# Side-chain substitutions in a minibinder against a Mut7-C RNase domain protein

The site on the Mut7-C RNase domain-containing protein from Desulfosarcina posed a problem of mixed chemistry: aromatic and aliphatic side chains lay among numerous arginines, so a partner had to cover nonpolar surface while accommodating charge. All structures and binding outcomes here were computed, and none was measured.

Target sequence: MKRNFRFATDATLGKLARHLRTAGFDTCCAPQGAQDDFWHTLDPKRIILTRTRALRLRYKDRNPVFIRENDPWRQFLQVVRELKIVADDLRLFRRCLVCNRKLHDVDRQTVKGRVPDYVWQRHARFRTCDRCRRLYWAGSHPGRMEKRMAAIFSTQPRKRSDDCETT

Starting 88-residue minibinder: MSLKELLKKIAKAKTEEEYEKLVDQFAEKLSELEKKGEISSDEEIEEAALEALKKSKKNFGSTPDYILLFLMIAIAFPEVAGKNEWEQ

The two are predicted to dock like this:
């Protein structure tokens, strides 16, 4: 059964939160200056990620992950290693990096003119965030790079639909 | 050292310890380039990334770090992975 990691970051971990959202994880971000009412009302299943020793101690029973790294990519590496996140846990192309909302498909023709022309010409599938209206796109088909990546990480036969990595 | 050179070294790693150190260095290099606004891809980076992923899966498929390398590439280089493209 696929694990469903959900996170809450303190306000200093905004770039880490974006990486986690890109990987498909529901990641809420505490507002700057968040008080105990924010933390007390969190779903008990959310994993707290913090660089603050005081927050780590205060919510010790929640087993927060104390983020030791300063660098956002190294922070992401720390989380994946500590939680033993695997490929089957990931849901790329699923969440708005800014709003944390699930993305929805949008008609490619309505996207023309809203992204650089080379993006529109190279990509067939777009998704949008209903709140902020940001546009996201997956790899183009018949993109040879997308097929080669899928072959490395998939055990499924290659398919004619969206490839094995789009969901 | 360039991302391309790092990816070539990752493809040649012979032990898990060497591989993990190189993944750490790759993460640091991504962060350096991201701060400068210089993360970009070309055909040589794409080829090096695919080779690194292929060799890493073959040699270290049970280690989380090869999966993490895939993630870092997919997030940082949408053209290589054909995935996440919008970086707003």
């Amino acid at each position: 059964m696929k694990r469903n990691f959900r996170f809450a970051t303190d306000a200093t971990l905004g770039k880490l939160a974006r990486h986690l959202r890109t990987a498909g994880f529901d990641t809420c971000c505490a507002p700057q200056g968040a008080q105990d009412d924010f933390w007390h009302t969190l779903d008990p299943k959310r994993i707290i990620l913090t660089r603050t020793r005081a927050l780590r101690l205060r919510y010790k029973d929640r087993n927060p992950v104390f983020i030791r790294e300063n660098d956002p990519w190294r922070q992401f590496l720390q989380v994946v290693r500590e939680l033993k996140i695997v490929a089957d846990d990931l849901r790329l192309f699923r969440r708005c990096l800014v709003c944390n909302r699930k993305l929805h498909d949008v008609d490619r023709q309505t996207v023309k003119g809203r992204v650089p022309d080379y993006v529109w010409q190279r990509h067939a599938r777009f998704r949008t965030c209903d709140r902020c209206r940001r546009l996201y796109w997956a790899g183009s088909h018949p993109g040879r790079m997308e097929k080669r990546m899928a072959a490395i990480f998939s055990t499924q036969p290659r398919k004619r639909s969206d490839d094995c990595e789009t969901t | 050292m360039s991302l391309k050179e790092l990816l070539k070294k990752i493809a040649k790693a012979k032990t898990e310890e060497e591989y993990e150190k190189l993944v750490d260095q790759f993460a640091e290099k991504l962060s350096e380039l991201e701060k400068k606004g210089e993360i970009s891809s070309d055909e040589e980076i794409e080829e090096a990334a695919l080779e690194a992923l292929k060799k890493s899966k073959k040699n270290f498929g049970s280690t989380p770090d090869y999966i993490l390398l895939f993630l870092m590439i997919a997030i940082a280089f949408p053209e290589v992975a054909g995935k996440n493209e919008w970086e707003q």

Each mutant was compared with the parent sequence, meaning the best design at that point.

## 1. p.Asp24Phe and p.Leu71Trp

With p.Asp24Phe and p.Leu71Trp in place, predicted binding was worse. In binder helix 2, Phe24 lay against target Arg74, Leu77 and Arg81, sacrificing aspartate's salt bridges to both arginines. In helix 4, residue 71 moved from target Phe76 to Met145 as the binder shifted. Lost charge pairing or added bulk could have been responsible.

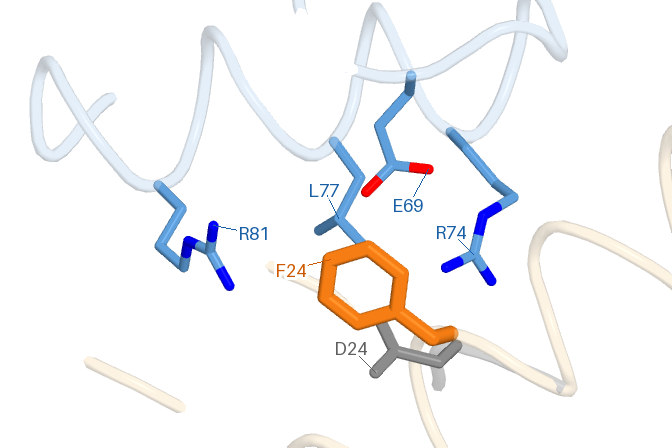
The p.Asp24Phe site with target Arg74, Leu77 and Arg81, showing the old side chain gray, the new orange and target residues blue. Only one of the repeated predictions is pictured each time, with dashes for its possible hydrogen bonds; the text goes by what most predictions agree on, which may be fewer bonds.

## 2. p.Asp65Glu and p.Glu79Lys

When p.Asp65Glu and p.Glu79Lys were made, expected binding was comparable, and the parent sequence was retained. Binder residue 65 lost its salt bridge to target Arg81, and residue 79 its marginal contact with target Tyr118 and Arg122, suggesting that neither interaction was essential.

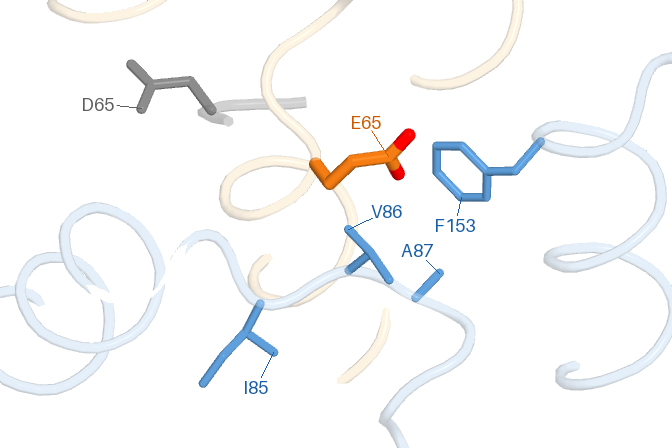
The p.Asp65Glu site near target Val86 and Phe153, with the old binder overlaid on the new pose.

## 3. p.Asp24Glu and p.Ile67Val

The p.Asp24Glu and p.Ile67Val mutant behaved as an improved binder in the prediction, and both substitutions were carried forward. Binder Glu24 kept a salt bridge to target Arg74. In helix 4, Ile67 had touched target Val86 and Ala87; in a shifted pose, the smaller valine reached Phe76, Val80, Ile85, Val86 and Leu90. It may have fitted this nonpolar patch better, although its effect was not isolated.

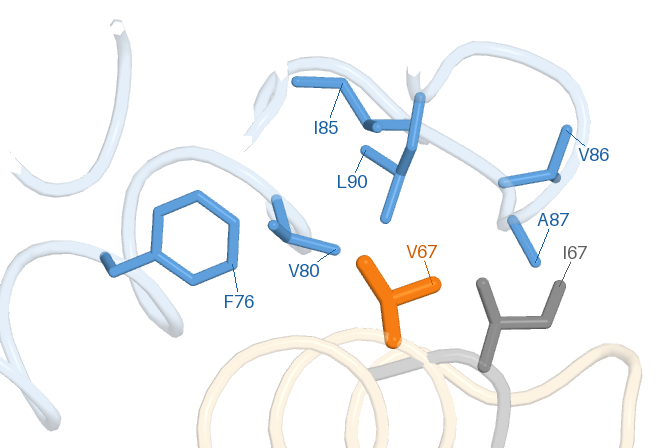
The p.Ile67Val site among target Phe76, Val80, Ile85, Val86 and Leu90.

## 4. p.Leu68Trp and p.Pro78Phe

For p.Leu68Trp with p.Pro78Phe, modelled binding was far weaker than that of the parent sequence. Binder Leu68 had rested on target Trp73 and Leu77, and Pro78, in helix 5, on target Arg148. Neither aromatic replacement held a stable contact, suggesting that the larger rings were poorly accommodated.

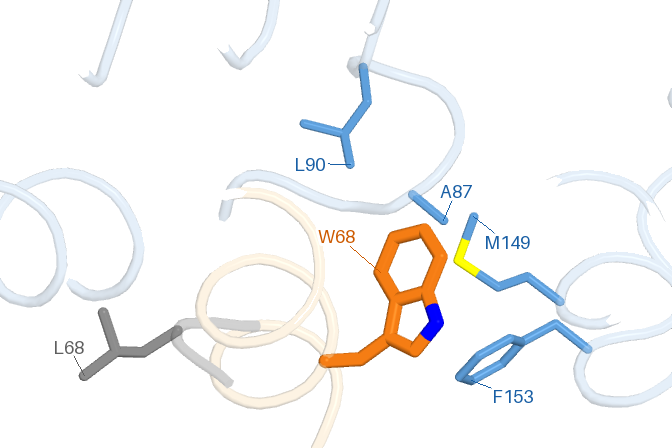
The p.Leu68Trp site near target Leu90 and Phe153, with the old binder overlaid on the new pose.

## 5. p.Glu24Leu and p.Leu68Phe

As a result of p.Glu24Leu and p.Leu68Phe, much predicted affinity was lost. Binder Leu24 touched target Arg74 but could not pair with its charge. Binder Phe68 added target Phe76 to leucine's contacts while binder Val67 lost it, so the ring may have displaced its neighbour.

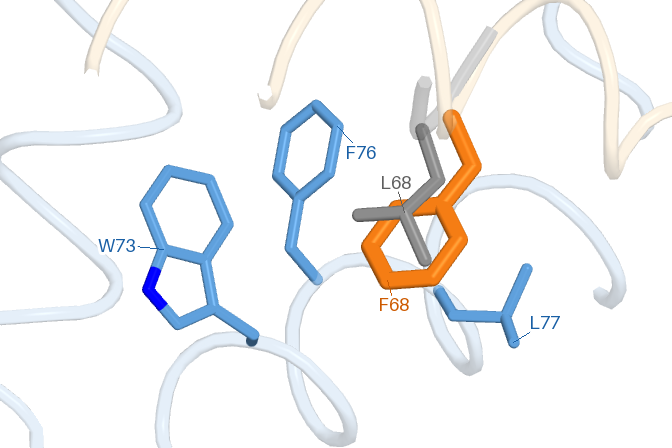
The p.Leu68Phe site with target Trp73, Phe76 and Leu77.

## 6. p.Glu24Trp and p.Trp86Met

With p.Glu24Trp and p.Trp86Met in place, the design was predicted to bind far worse. Binder Trp24 spread over target Glu69, Arg74, Leu77 and Arg81 at the cost of the salt bridge. In helix 5, residue 86 exchanged target Trp137 for Pro116. Broader packing apparently did not compensate for these losses.

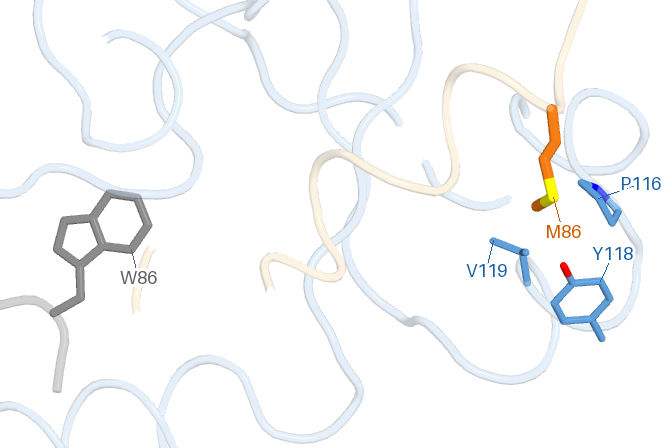
The p.Trp86Met site near target Pro116, with the old binder overlaid on the new pose.

## 7. p.Leu68Tyr and p.Glu87Gln

Once p.Leu68Tyr and p.Glu87Gln were made, expected binding was much poorer. Binder Tyr68 kept target Leu77 but lost Trp73, while binder residue 87 had no persistent contact in either form. Every aromatic tried at position 68 had thus accompanied a large decline, suggesting that leucine's shape suited this surface.

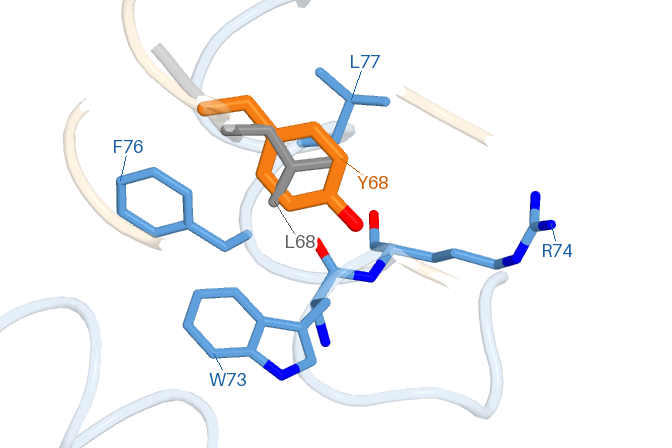
The p.Leu68Tyr site with target Trp73, Phe76 and Leu77.

## 8. p.Val67Asp and p.Leu71Phe

The p.Val67Asp and p.Leu71Phe mutant was modelled as a severely compromised binder. Its Asp67 hydrogen-bonded to the target Ala87 backbone but kept only Val86 of valine's partners. Binder residue 71 left target His19, Thr22 and Trp73 for the patch that valine had covered. Placing a carboxylate beside nonpolar surface was probably costly, and the ring may have added crowding.

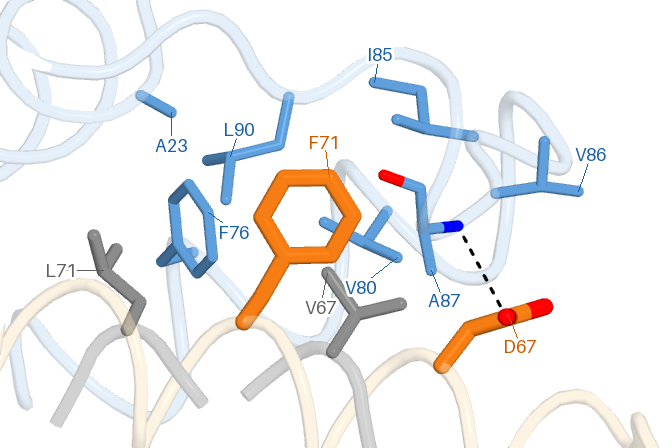
The p.Val67Asp and p.Leu71Phe sites with target Phe76, Val80, Val86 and Ala87.

## 9. p.Ala27Glu and p.Ala81Pro

For p.Ala27Glu with p.Ala81Pro, computed binding was far weaker than that of the parent sequence. Binder Ala27 had touched target Trp73, whereas binder Ala81 had no lasting partner. The mutant could not be placed reliably, so contacts offered no explanation, although proline can disrupt a helix.

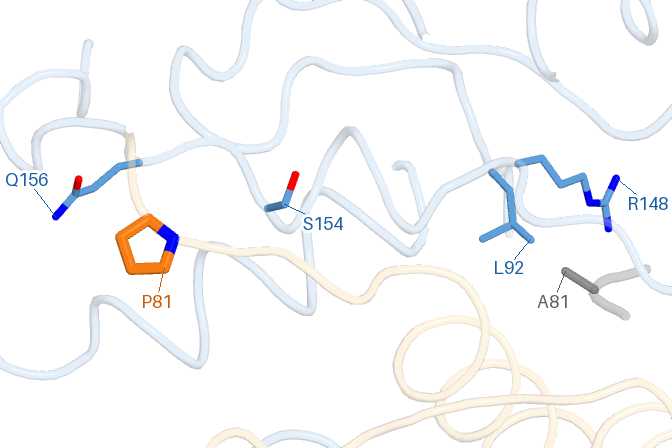
The p.Ala81Pro site near target Leu92 and Arg148, with the mutant overlaid on the earlier pose.

## 10. p.Glu20Ile and p.Glu47Leu

Following p.Glu20Ile and p.Glu47Leu, predicted affinity fell sharply. Binder residue 20 gave up a glancing contact with target Arg81, and residue 47, in helix 3, gained one with target Arg148. These small changes did not explain the decline, though removing two acids may have reduced attraction to the arginine-rich site.

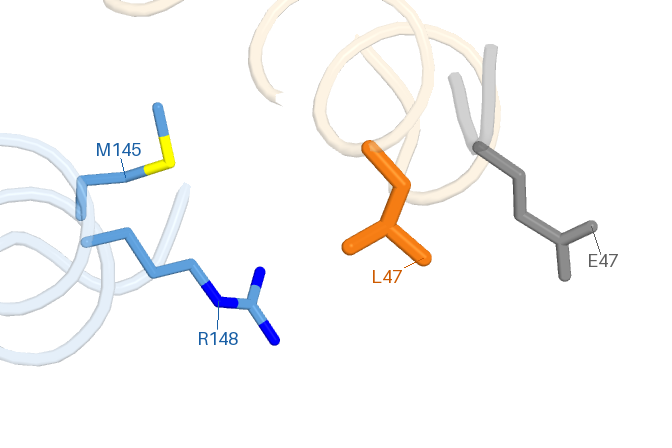
The p.Glu47Leu site with target Met145 and Arg148.

## 11. p.Pro78Asn and p.Ala81Ser

With p.Pro78Asn and p.Ala81Ser in place, predicted binding was worse. Binder residue 78 lost its packing against target Arg148, and binder residue 81 remained unengaged. The more polar pair may have altered how helix 5 sat against the target.

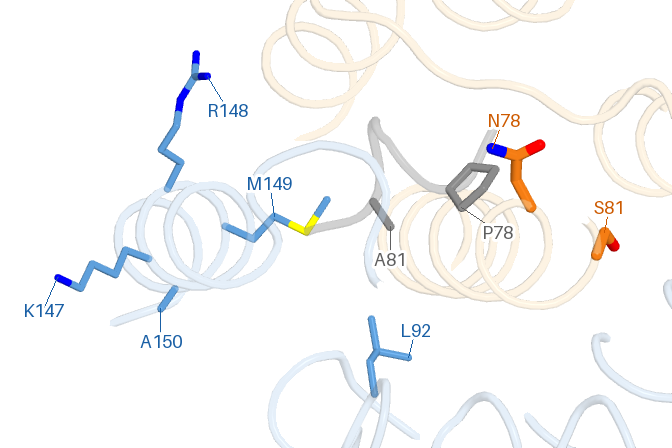
The p.Pro78Asn and p.Ala81Ser sites with target Leu92, Arg148 and Met149.

## 12. p.Leu71Val and p.Gly82Ala

When p.Leu71Val and p.Gly82Ala were made, expected binding was better, and both entered the parent sequence. Binder Val71 retained target Thr22, Ala23, Trp73 and Phe76 and exchanged His19 for Leu90. Binder Ala82 met target Phe93, where glycine had held no contact. A compact side chain at 71, an added helix-favoring methyl at 82, or both may have helped.

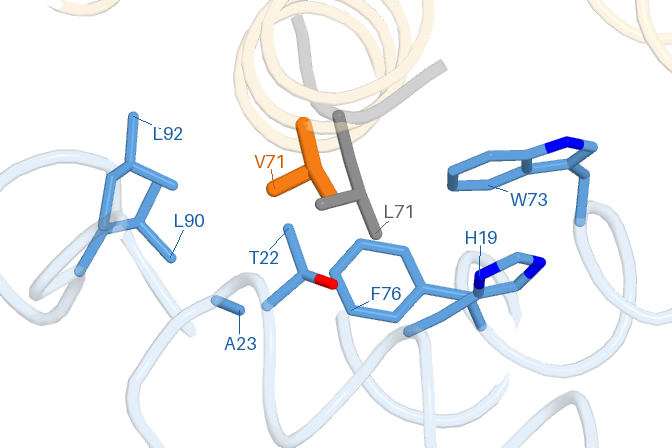
The p.Leu71Val site among target Thr22, Ala23, Trp73, Phe76 and Leu90.

## 13. p.Pro64Met and p.Met72Phe

The p.Pro64Met and p.Met72Phe mutant behaved as a greatly impaired binder in the model. In helix 4, residue 64 lost target Arg81, and residue 72 left target Trp73 for Met145 and Met149. The binder adopted a different pose, suggesting that the pair was incompatible with the earlier packing.

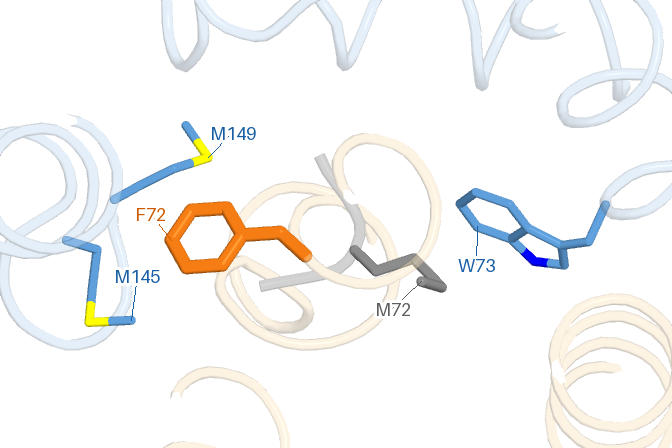
The p.Met72Phe site with target Trp73, Met145 and Met149.

## 14. p.Tyr66Gln and p.Glu79Leu

For p.Tyr66Gln with p.Glu79Leu, predicted binding was much weaker than that of the parent sequence. Binder residue 66 moved from target Ala87 to Phe153. Binder residue 79, previously peripheral, settled on target Phe93. The accompanying shift separated binder Val67 from target Phe76, which may have outweighed the new contacts.

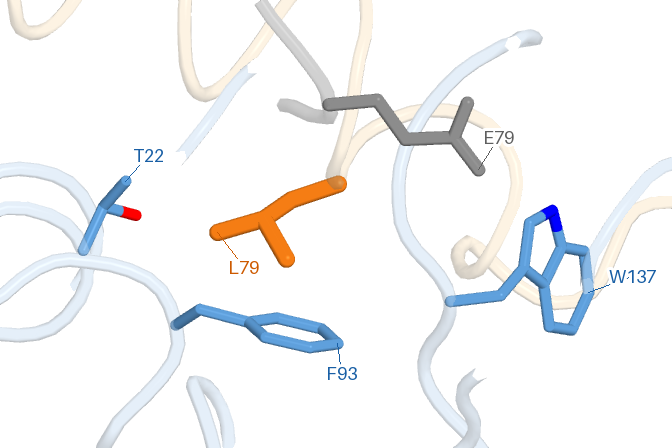
The p.Glu79Leu site near target Phe93, with the old binder overlaid on the new pose.

## 15. p.Leu30Trp and p.Ser31Asn

As a result of p.Leu30Trp and p.Ser31Asn, computed affinity was essentially neither gained nor lost, and neither substitution was kept. In binder helix 2, residue 30 still lay on target Trp73 and residue 31 still hydrogen-bonded to target Asp71. Each replacement apparently filled its predecessor's role.

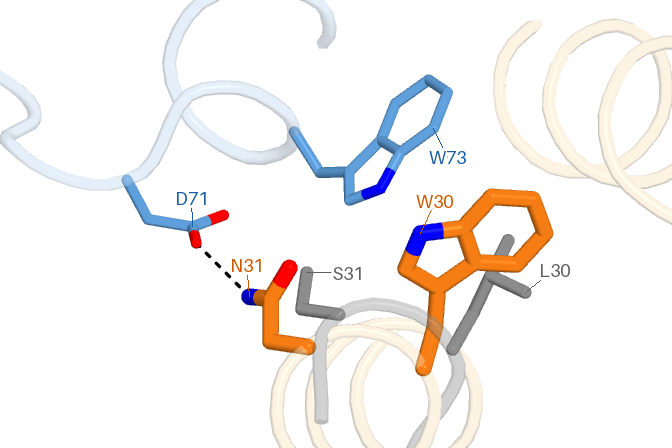
The p.Leu30Trp and p.Ser31Asn sites with target Asp71 and Trp73.

## 16. p.Glu24Trp and p.Glu87Tyr

With p.Glu24Trp and p.Glu87Tyr in place, modelled binding was far worse. Binder residue 24 traded salt bridges with target Arg74 and Arg81 for packing on Arg74 and Leu77. Binder residue 87, which had grazed target Arg125, now met Leu92. Every uncharged replacement at 24 had accompanied a decline, consistent with a preference for an acid.

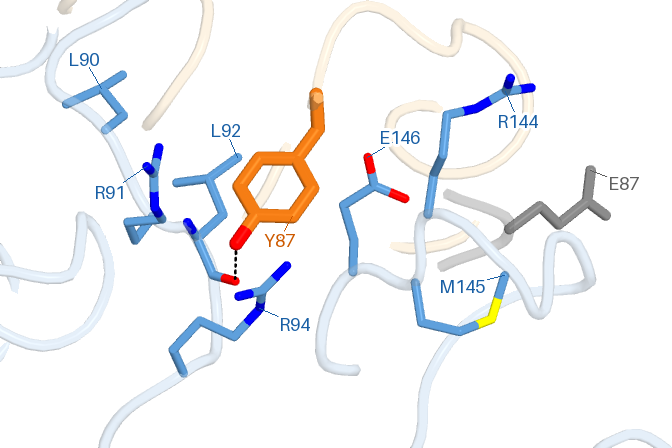
The p.Glu87Tyr site near target Leu92, with the old binder overlaid on the new pose.

## 17. p.Phe70Pro and p.Pro78Val

Once p.Phe70Pro and p.Pro78Val were made, expected binding was much poorer. The binder docked differently: residue 70 left target Leu90 and Leu92 for Phe153, and residue 78 left target Phe93 for Thr22. Proline, lacking a backbone hydrogen-bond donor, may have distorted helix 4.

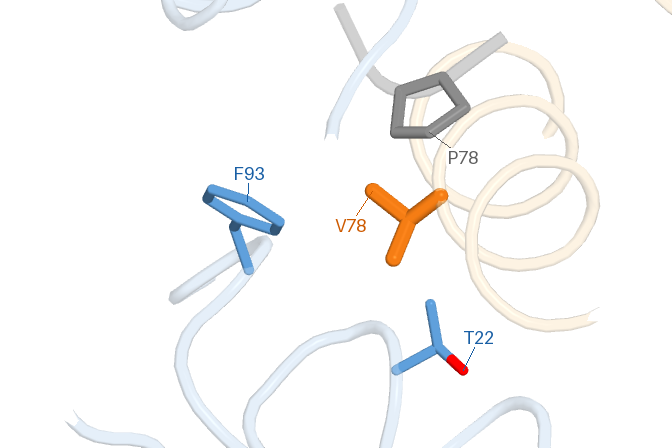
The p.Pro78Val site near target Thr22 and Phe93, with the old binder overlaid on the new pose.

## 18. p.Asp65Ser and p.Ile75Thr

The p.Asp65Ser and p.Ile75Thr mutant was predicted to be an improved binder, and both substitutions were kept. Binder Ser65 lacked the salt bridge to target Arg81 and only brushed Leu77. Binder Thr75 kept target Trp73, lost His19 and Thr22, and gained a backbone hydrogen bond to His141. Small polar residues may have suited these helix 4 positions, though their contributions were not separated.

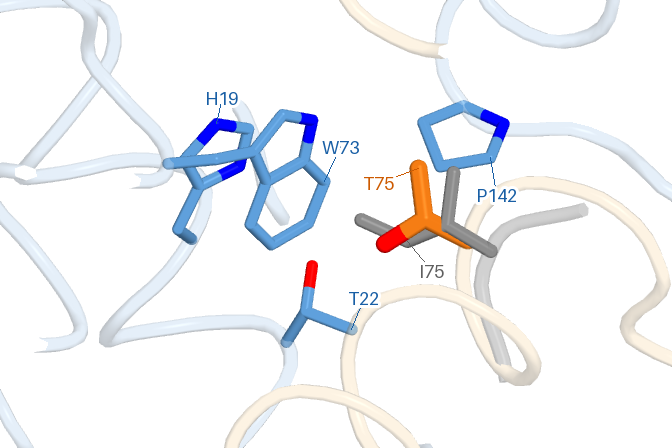
The p.Ile75Thr site with target His19, Thr22 and Trp73.

## The final design and the target's preferences

Mutant 18 was the best design overall, with far better predicted binding than the start. It carried p.Asp24Glu, p.Asp65Ser, p.Ile67Val, p.Leu71Val, p.Ile75Thr and p.Gly82Ala.

Final sequence: MSLKELLKKIAKAKTEEEYEKLVEQFAEKLSELEKKGEISSDEEIEEAALEALKKSKKNFGSTPSYVLLFVMIATAFPEVAAKNEWEQ

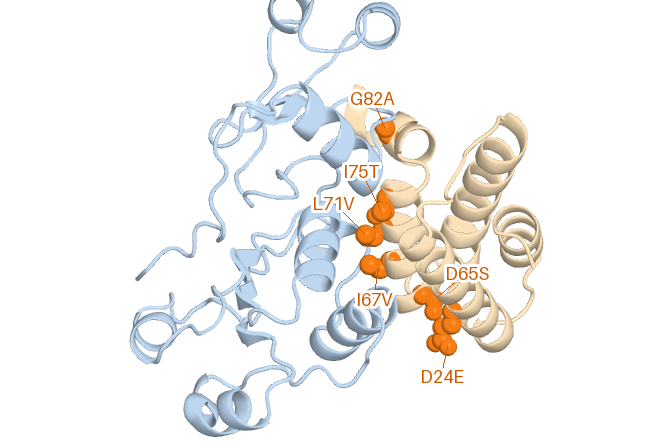
The final complex, with the target pale blue, the binder pale orange and substituted side chains as orange spheres.

Because substitutions came in pairs, individual preferences remained inferences. The predictions favored a compact aliphatic core on binder helix 4, with Val67, Leu68 and Val71 covering target Trp73, Phe76, Leu77, Val80 and Leu90. Nonpolar binder Phe70 and Met72 flanked this core, alongside small polar residues at 65 and 75. Helix 2 fared best with an acid at 24 facing target Arg74 and Arg81. On helix 5, Pro78 and Ala82 lay against target Phe93, and Trp86 against target Trp137.

The predictions favored avoiding aromatics at binder positions 68 and 71, charge at 67, loss of the acid at 24, replacement of Pro78 and new prolines within helices.